Client: How can a small binder satisfy exposed strand backbone and cover hydrophobic side chains, with charged residues lying close by? My target is a Kelch domain-containing protein from the sponge Amphimedon queenslandica.

Target sequence: MAGKAEYEPVKRSNHSTVRVGDYLYMWGGLQPGLPEVHNNDKKKALSSLMEVYHLPTGRWEQKPTTGNPPLGIWGYASAAIGNEIFYFGGVCNHDSCYHNSLYSFNVDTFTWRELSPTTPHHGPMMKGYCGMVAFQLNGEDYLAVIGGHGPSSNNAPTQPNAQYDSGRYGTWP

Starting minibinder, 67 residues: GIYVEAVEINGAVYLDVIDDNKIEIYYKPELEDGEYRAVYVAAYDAEDDSGEEVPAPPLEVILFKRQ

Co-folded model of the target and the binder:
Amino acid sequence: MAGKAEYEPVKRSNHSTVRVGDYLYMWGGLQPGLPEVHNNDKKKALSSLMEVYHLPTGRWEQKPTTGNPPLGIWGYASAAIGNEIFYFGGVCNHDSCYHNSLYSFNVDTFTWRELSPTTPHHGPMMKGYCGMVAFQLNGEDYLAVIGGHGPSSNNAPTQPNAQYDSGRYGTWP
Amino acid sequence: GIYVEAVEINGAVYLDVIDDNKIEIYYKPELEDGEYRAVYVAAYDAEDDSGEEVPAPPLEVILFKRQ
Repeated sequence: MAGKAEYEPVKRSNHSTVRVGDYLYMWGGLQPGLPEVHNNDKKKALSSLMEVYHLPTGRWEQKPTTGNPPLGIWGYASAAIGNEIFYFGGVCNHDSCYHNSLYSFNVDTFTWRELSPTTPHHGPMMKGYCGMVAFQLNGEDYLAVIGGHGPSSNNAPTQPNAQYDSGRYGTWP
Repeated sequence: GIYVEAVEINGAVYLDVIDDNKIEIYYKPELEDGEYRAVYVAAYDAEDDSGEEVPAPPLEVILFKRQ
């Protein structure tokens, strides 16, 4: 019997792959055909595709998503909480701009939510190549974004555990 | 990348970075839903924990409370 044709995901780099249940979710990153211009319909179409790997069968499938994903970023941080994957920051494939945006992707509905857009004059420091972890404290879910690179226009205090910024992201459910 | 373990003890969160530098964050987040807070933390080698000088540049940590 000849081998079956199987879908293979689009090659990419500086992306993340996140596990939720029996699936791996691969999104974003530098990939062929991604327009290197300001956001346009093609960039949104490509950014609205999720590469999904079913662990039990070892099979990939490219699935469309709805809502408003981040467009054309790599070097972002990601972490899962339950059935949602959170994406923070990263670097745009156009002009290499840093982001401080926060998005969620729901793996049950395949829908993106923009929790906060990139805000160059407000919000946390814009960062690429950072890490992110999820944790619980007293039954409440938290995310910690750690390290990374960004514009150094905001000053770093030298004192341990110095708080230098705070704010509020948009409406979460 | 950075490998981080988070441990909650008595309402404080401790973050260990597994990259030859160990970072302890003494933080009791009293954040409101959807709030973030940015904190700079000292980085030091656990074997050289004298408490006098930070051996590495500060590490930025941004905490978000899920809504």

Consultant: All structures and binding outcomes here are computed predictions, not assay results. Each variant is built on and compared with the baseline, the best design so far.

Client: Would Y26→K/L31→K/Q67→M help the binder or hinder it?

Consultant: Neither, by prediction, so the baseline stays. Binder L31 loses its packing against target Y142, the faint contacts of Y26 and Q67 with target N161 and G170 disappear, and the pose shifts. These contacts appear dispensable.

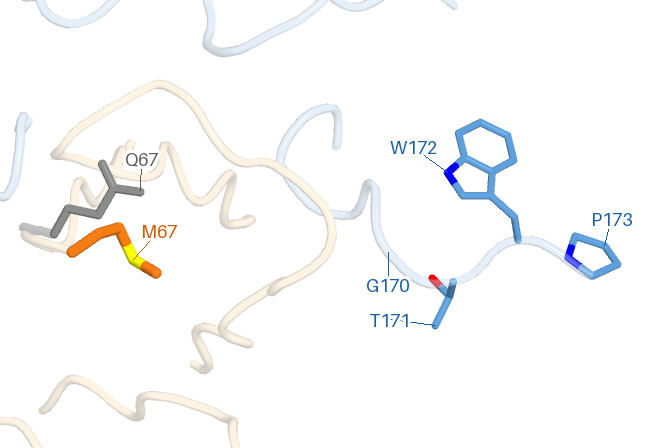
Q67→M is shown with the old side chain gray, the new one orange, and target G170, T171, W172 and P173 blue. Dashes in these pictures mark polar contacts in a single prediction; the text follows the consensus of the predictions, so the two can differ.

Client: Is V4→L/Y26→I/F64→I a favourable change?

Consultant: No, it is predicted to be unfavourable. Binder F64, on the fifth strand, nestles among target F88, L102, L143, V145 and Y169. Isoleucine may fill that space poorly, but the variant has no reliable pose, and V4, against target V133, changes too.

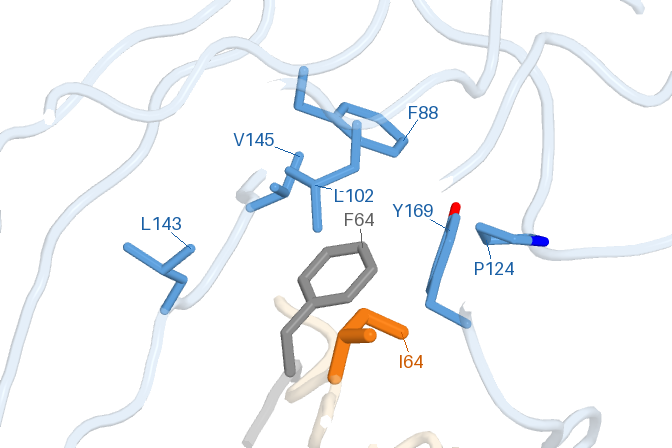
F64→I is shown with target F88, L102, L143, V145 and Y169.

Client: Could E32→L/R37→K/F64→N boost binding?

Consultant: No, predicted binding falls sharply, with no dependable placement. Leucine cannot keep E32's salt bridge to target R168, lysine may lose R37's hydrogen bond to target Q163, and asparagine offers a polar amide to F64's hydrophobic neighbours. Any of these could contribute.

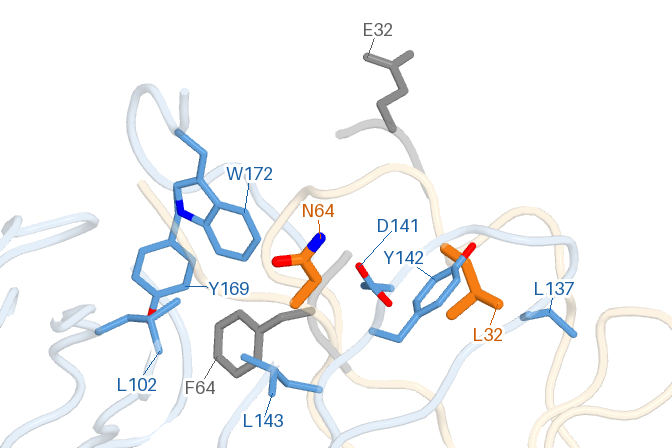
F64→N and E32→L appear with target L102, Y142, L143 and Y169.

Client: Would the I2→Y/K65→L/Q67→A variant fare better or worse?

Consultant: Much worse in the model, and the pose is uncertain. Binder K65 lies against target E140 and Y142, so losing its positive charge beside an acid may hurt. Loop residues I2 and Q67 only graze the target, though a bulky tyrosine could bring its own problems.

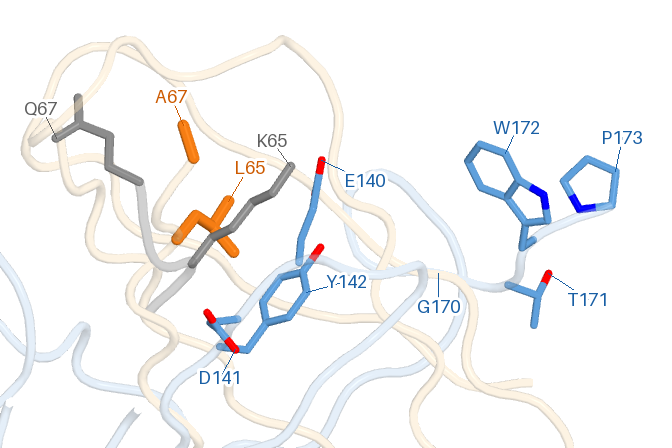
K65→L and Q67→A appear with target E140, Y142 and G170.

Client: Could you say whether A38→Q/F64→I/K65→I is favourable?

Consultant: It is predicted to be strongly unfavourable, without a trustworthy pose. Binder A38, on the fourth strand, makes backbone hydrogen bonds with target Y164 and D165. Glutamine might crowd that pairing, but the F64 ring and K65 charge vanish alongside it.

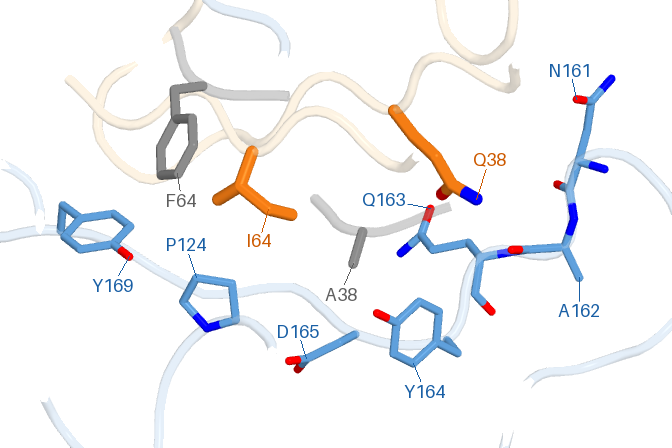
F64→I and A38→Q appear with target P124, Y164, D165 and Y169.

Client: Could Y40→A strengthen binding?

Consultant: Yes, predicted binding improves, and this becomes the baseline. On the fourth strand, alanine keeps tyrosine's packing against target P157 and Y164 and its backbone hydrogen bonds to N161 and A162. Binder R37 also gains contact with target S166. The ring seems unnecessary, and removing it may let the strand settle more comfortably.

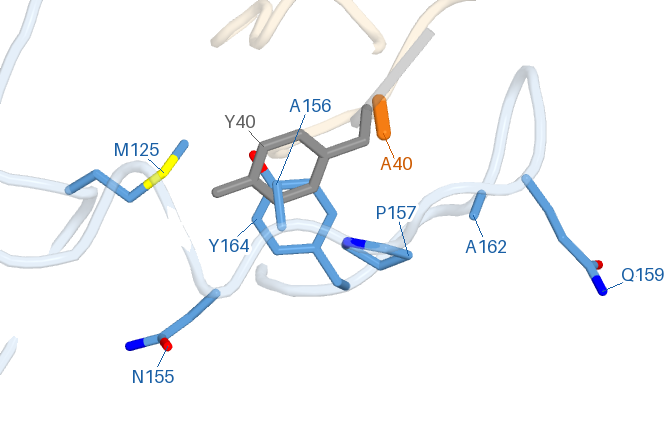
Y40→A is shown with target P157, A162 and Y164.

Client: Hypothetically, would I62→V help or hurt?

Consultant: It hurts predicted binding greatly, leaving the pose unresolved. Binder I62, on the fifth strand, touches target F88, P124, M125, K127 and V145 while pairing with the V145 backbone. Valine also suits strands but is one carbon smaller, which suggests that the extra reach matters.

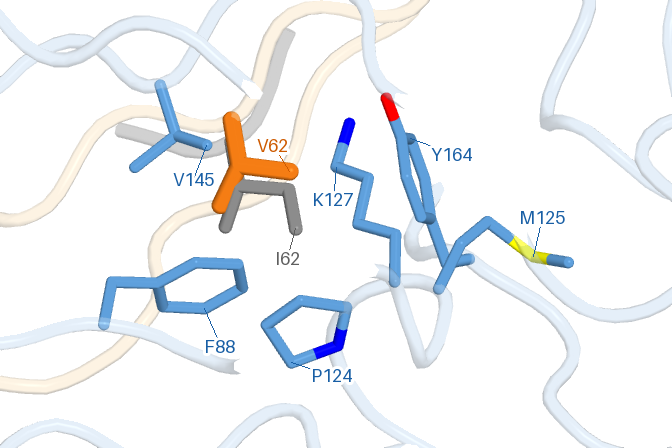
I62→V is shown with target F88, P124, M125, K127 and V145.

Client: Is D45→P favourable?

Consultant: No, the prediction is unfavourable. Neither residue has a lasting target contact, and binder F64 and R66 actually gain packing against target W172, so contacts don't explain the loss. Proline lacks a backbone NH and may disturb the fourth strand.

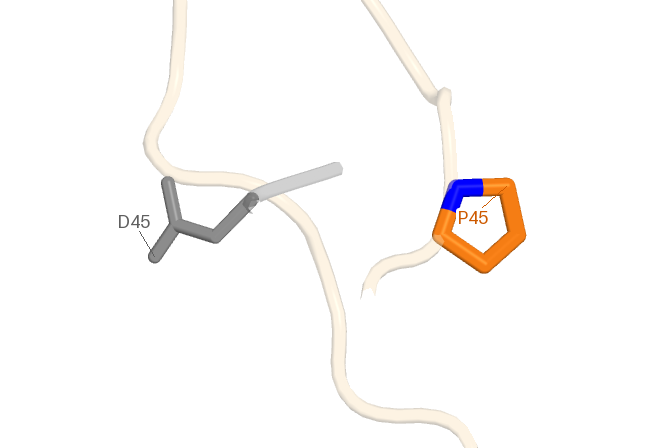
D45→P is shown with no target residue near enough to draw.

Client: Could E35→K improve binding?

Consultant: No, it is expected to reduce binding. Binder E35, on the fourth strand, brushes target G167, R168 and Y169, whereas lysine holds no contact, perhaps repelled by R168. The pose shifts, separating binder L31 from target Y142 and breaking binder D33's backbone hydrogen bond to target R168.

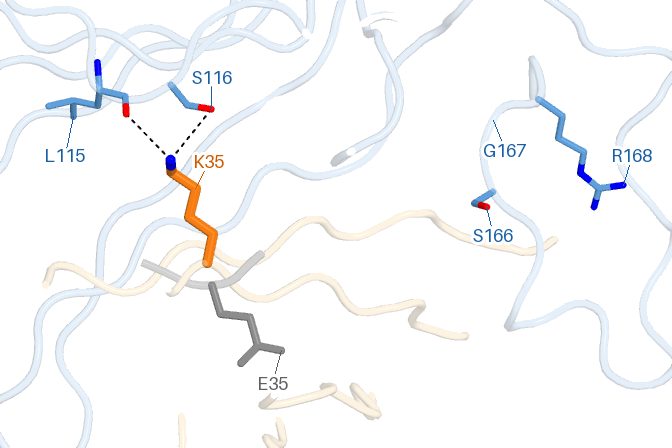
E35→K is shown with target S166, G167 and R168.

Client: Would D20→E/P29→V/R37→K weaken the binder's hold on the target or strengthen it?

Consultant: It is predicted to strengthen it greatly, and all three substitutions join Y40→A in the baseline. Binder D20 has no stable partner, but the longer glutamate reaches from its loop to pack against and hydrogen-bond with target H149. On the third strand, valine exchanges proline's contacts with target L137 and Y142 for F135. K37 gives up arginine's contacts with target Q163 and S166.

The pose shifts, bringing binder I2 onto target C130, G131 and I146. Binder L31 leaves target Y142, while binder D33 loses its bond to target R168 but escapes the like charge of E140. The new contacts and reduced repulsion plausibly help, though no single substitution can take the credit.

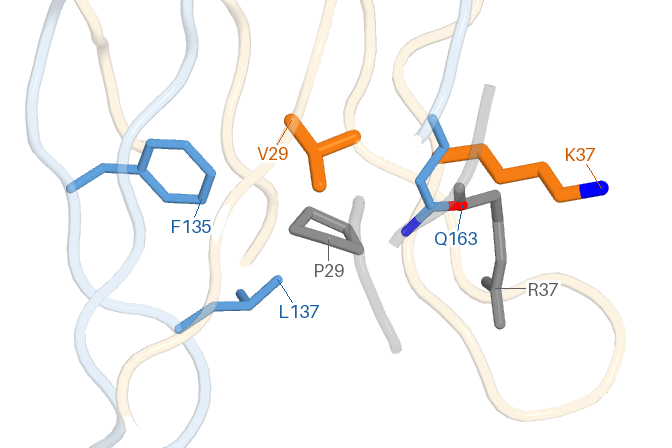
R37→K and P29→V appear with target F135, L137 and Q163.

Client: Is P55→E a favourable substitution?

Consultant: It is predicted to be neutral and is not carried forward. Neither proline nor glutamate engages the target steadily from this binder loop, which probably explains the tolerance.

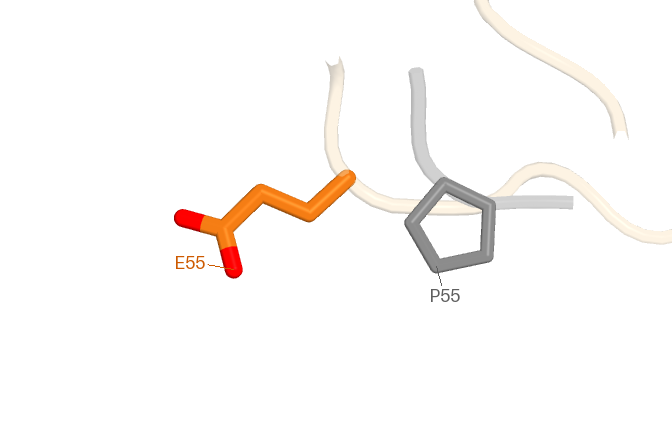
P55→E is shown with no target residue within drawing range.

Client: Could E5→V/V61→R/K65→R boost binding?

Consultant: No, modelled binding drops steeply, and no convincing pose emerges. Binder V61, on the fifth strand, rests against target I146, a hydrophobic partner that probably suits arginine poorly. K65→R keeps the charge but changes shape, and E5 only skims target V133. Their effects cannot be separated.

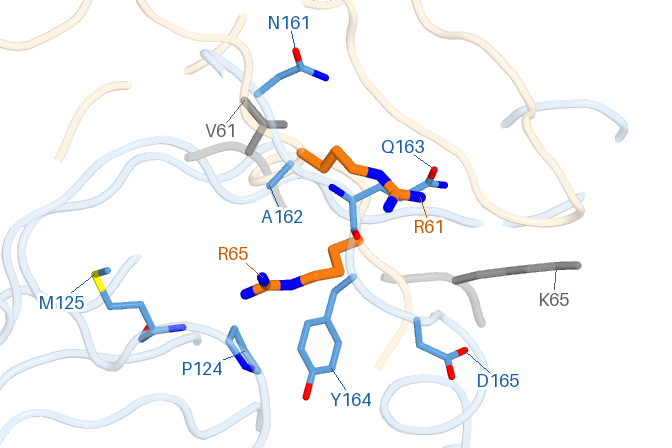
K65→R and V61→R appear with target P124, M125, Y164 and D165.

Client: Would L15→W/L63→N/F64→L be better or worse?

Consultant: Far worse in the prediction, with placement in doubt. Binder L15, on the second strand, and L63, on the fifth, both cover target F135 and A144. Tryptophan may crowd this patch, asparagine makes it more polar, and leucine removes F64's aromatic face.

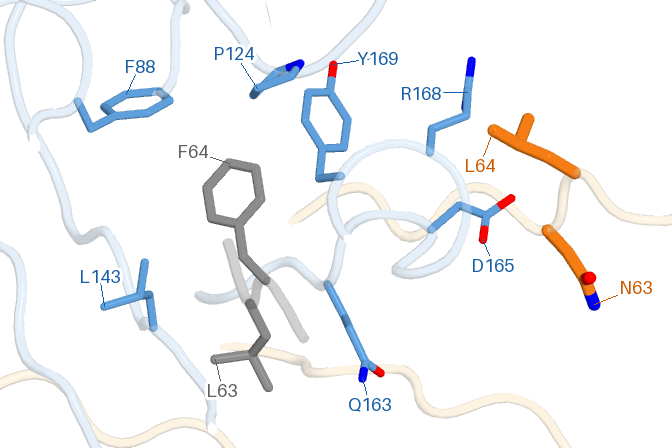
F64→L and L63→N appear with target F88, P124, L143 and Y169.

Client: Is V4→L favourable by itself?

Consultant: No, it is computed to be unfavourable. On the first strand, leucine touches the same target residues as valine: G131, M132, V133 and I146. Binder L15 gains target I146, but binder I2 loses target C130. The larger side chain may nudge its neighbours out of their best fit.

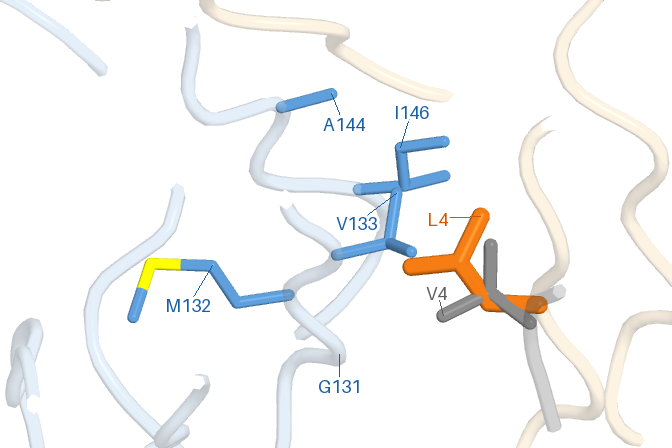
V4→L is shown with target G131, M132, V133 and I146.

Client: Could I2→Q/V4→L/L59→Y increase binding?

Consultant: No, predicted binding declines. Glutamine loses I2's packing on target C130, G131 and I146, and tyrosine only grazes I146, where binder loop residue L59 packs. Binder F64 also loses target Y169. Since V4→L is unfavourable alone, the cost of the other two is uncertain.

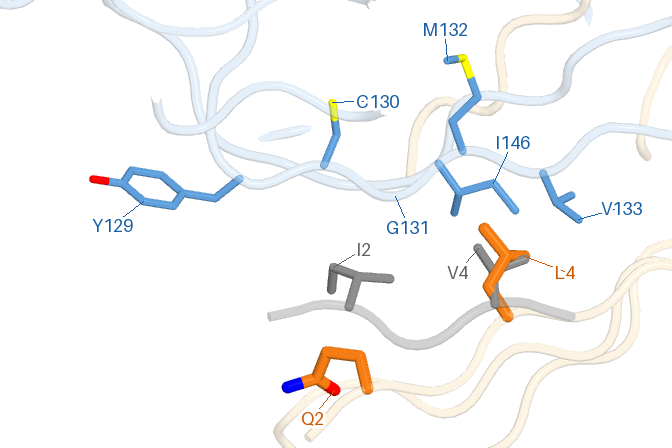
V4→L and I2→Q appear with target C130, G131, V133 and I146.

Client: Would E24→R/Y27→F/E47→D help or hurt?

Consultant: Neither, in the model, so the baseline stands. None of these binder positions has a persistent target contact before or after. Elsewhere, binder L59 gains packing with target G147 and binder L63 gains backbone hydrogen bonds to target R168 and G170, while binder F64 loses target Y169. Added contacts need not improve a prediction.

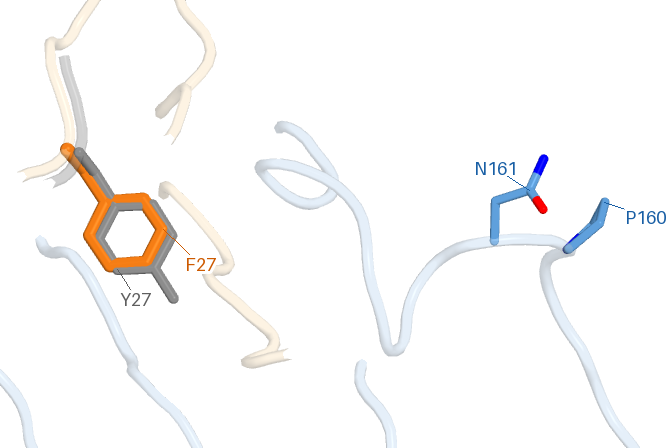
Y27→F is shown with target P160 and N161.

Client: Which design comes out best overall?

Consultant: The one carrying D20→E/P29→V/R37→K/Y40→A, predicted to bind far better than the start, with a confidently modelled interface.

Final sequence: GIYVEAVEINGAVYLDVIDENKIEIYYKVELEDGEYKAVAVAAYDAEDDSGEEVPAPPLEVILFKRQ

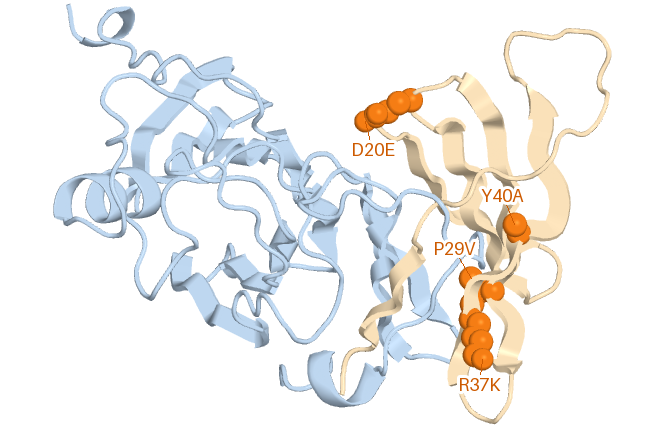
The whole final complex shows the target pale blue, the binder pale orange, and side chains that differ from the start as orange spheres.

Client: What does this target want from a binder?

Consultant: The predictions favour backbone pairing along binder residues 60 to 66, with target G147, V145, L143 and D141. The middle of that stretch is hydrophobic: V61, I62, L63 and aromatic F64. Isoleucine over valine at 62 has direct support, whereas the others change only in combinations. Complementary charges flank it, with binder E60 meeting target K127, binder K65 beside target E140, and binder R66 bridging to target E84 and D141.

They also favour compact hydrophobic side chains over target V133, F135 and I146, as supplied by binder I2, V4, L15 and V29. Alanine is preferred to tyrosine at binder position 40, and glutamate at 20, reaching target H149, belongs to the best combination.

On this evidence, avoid shortening binder I62, enlarging V4 to leucine, or placing proline at 45 or lysine at 35. Be wary of polar residues in the hydrophobic stretch and of replacing F64 or K65, since every variant that does so is predicted to bind worse.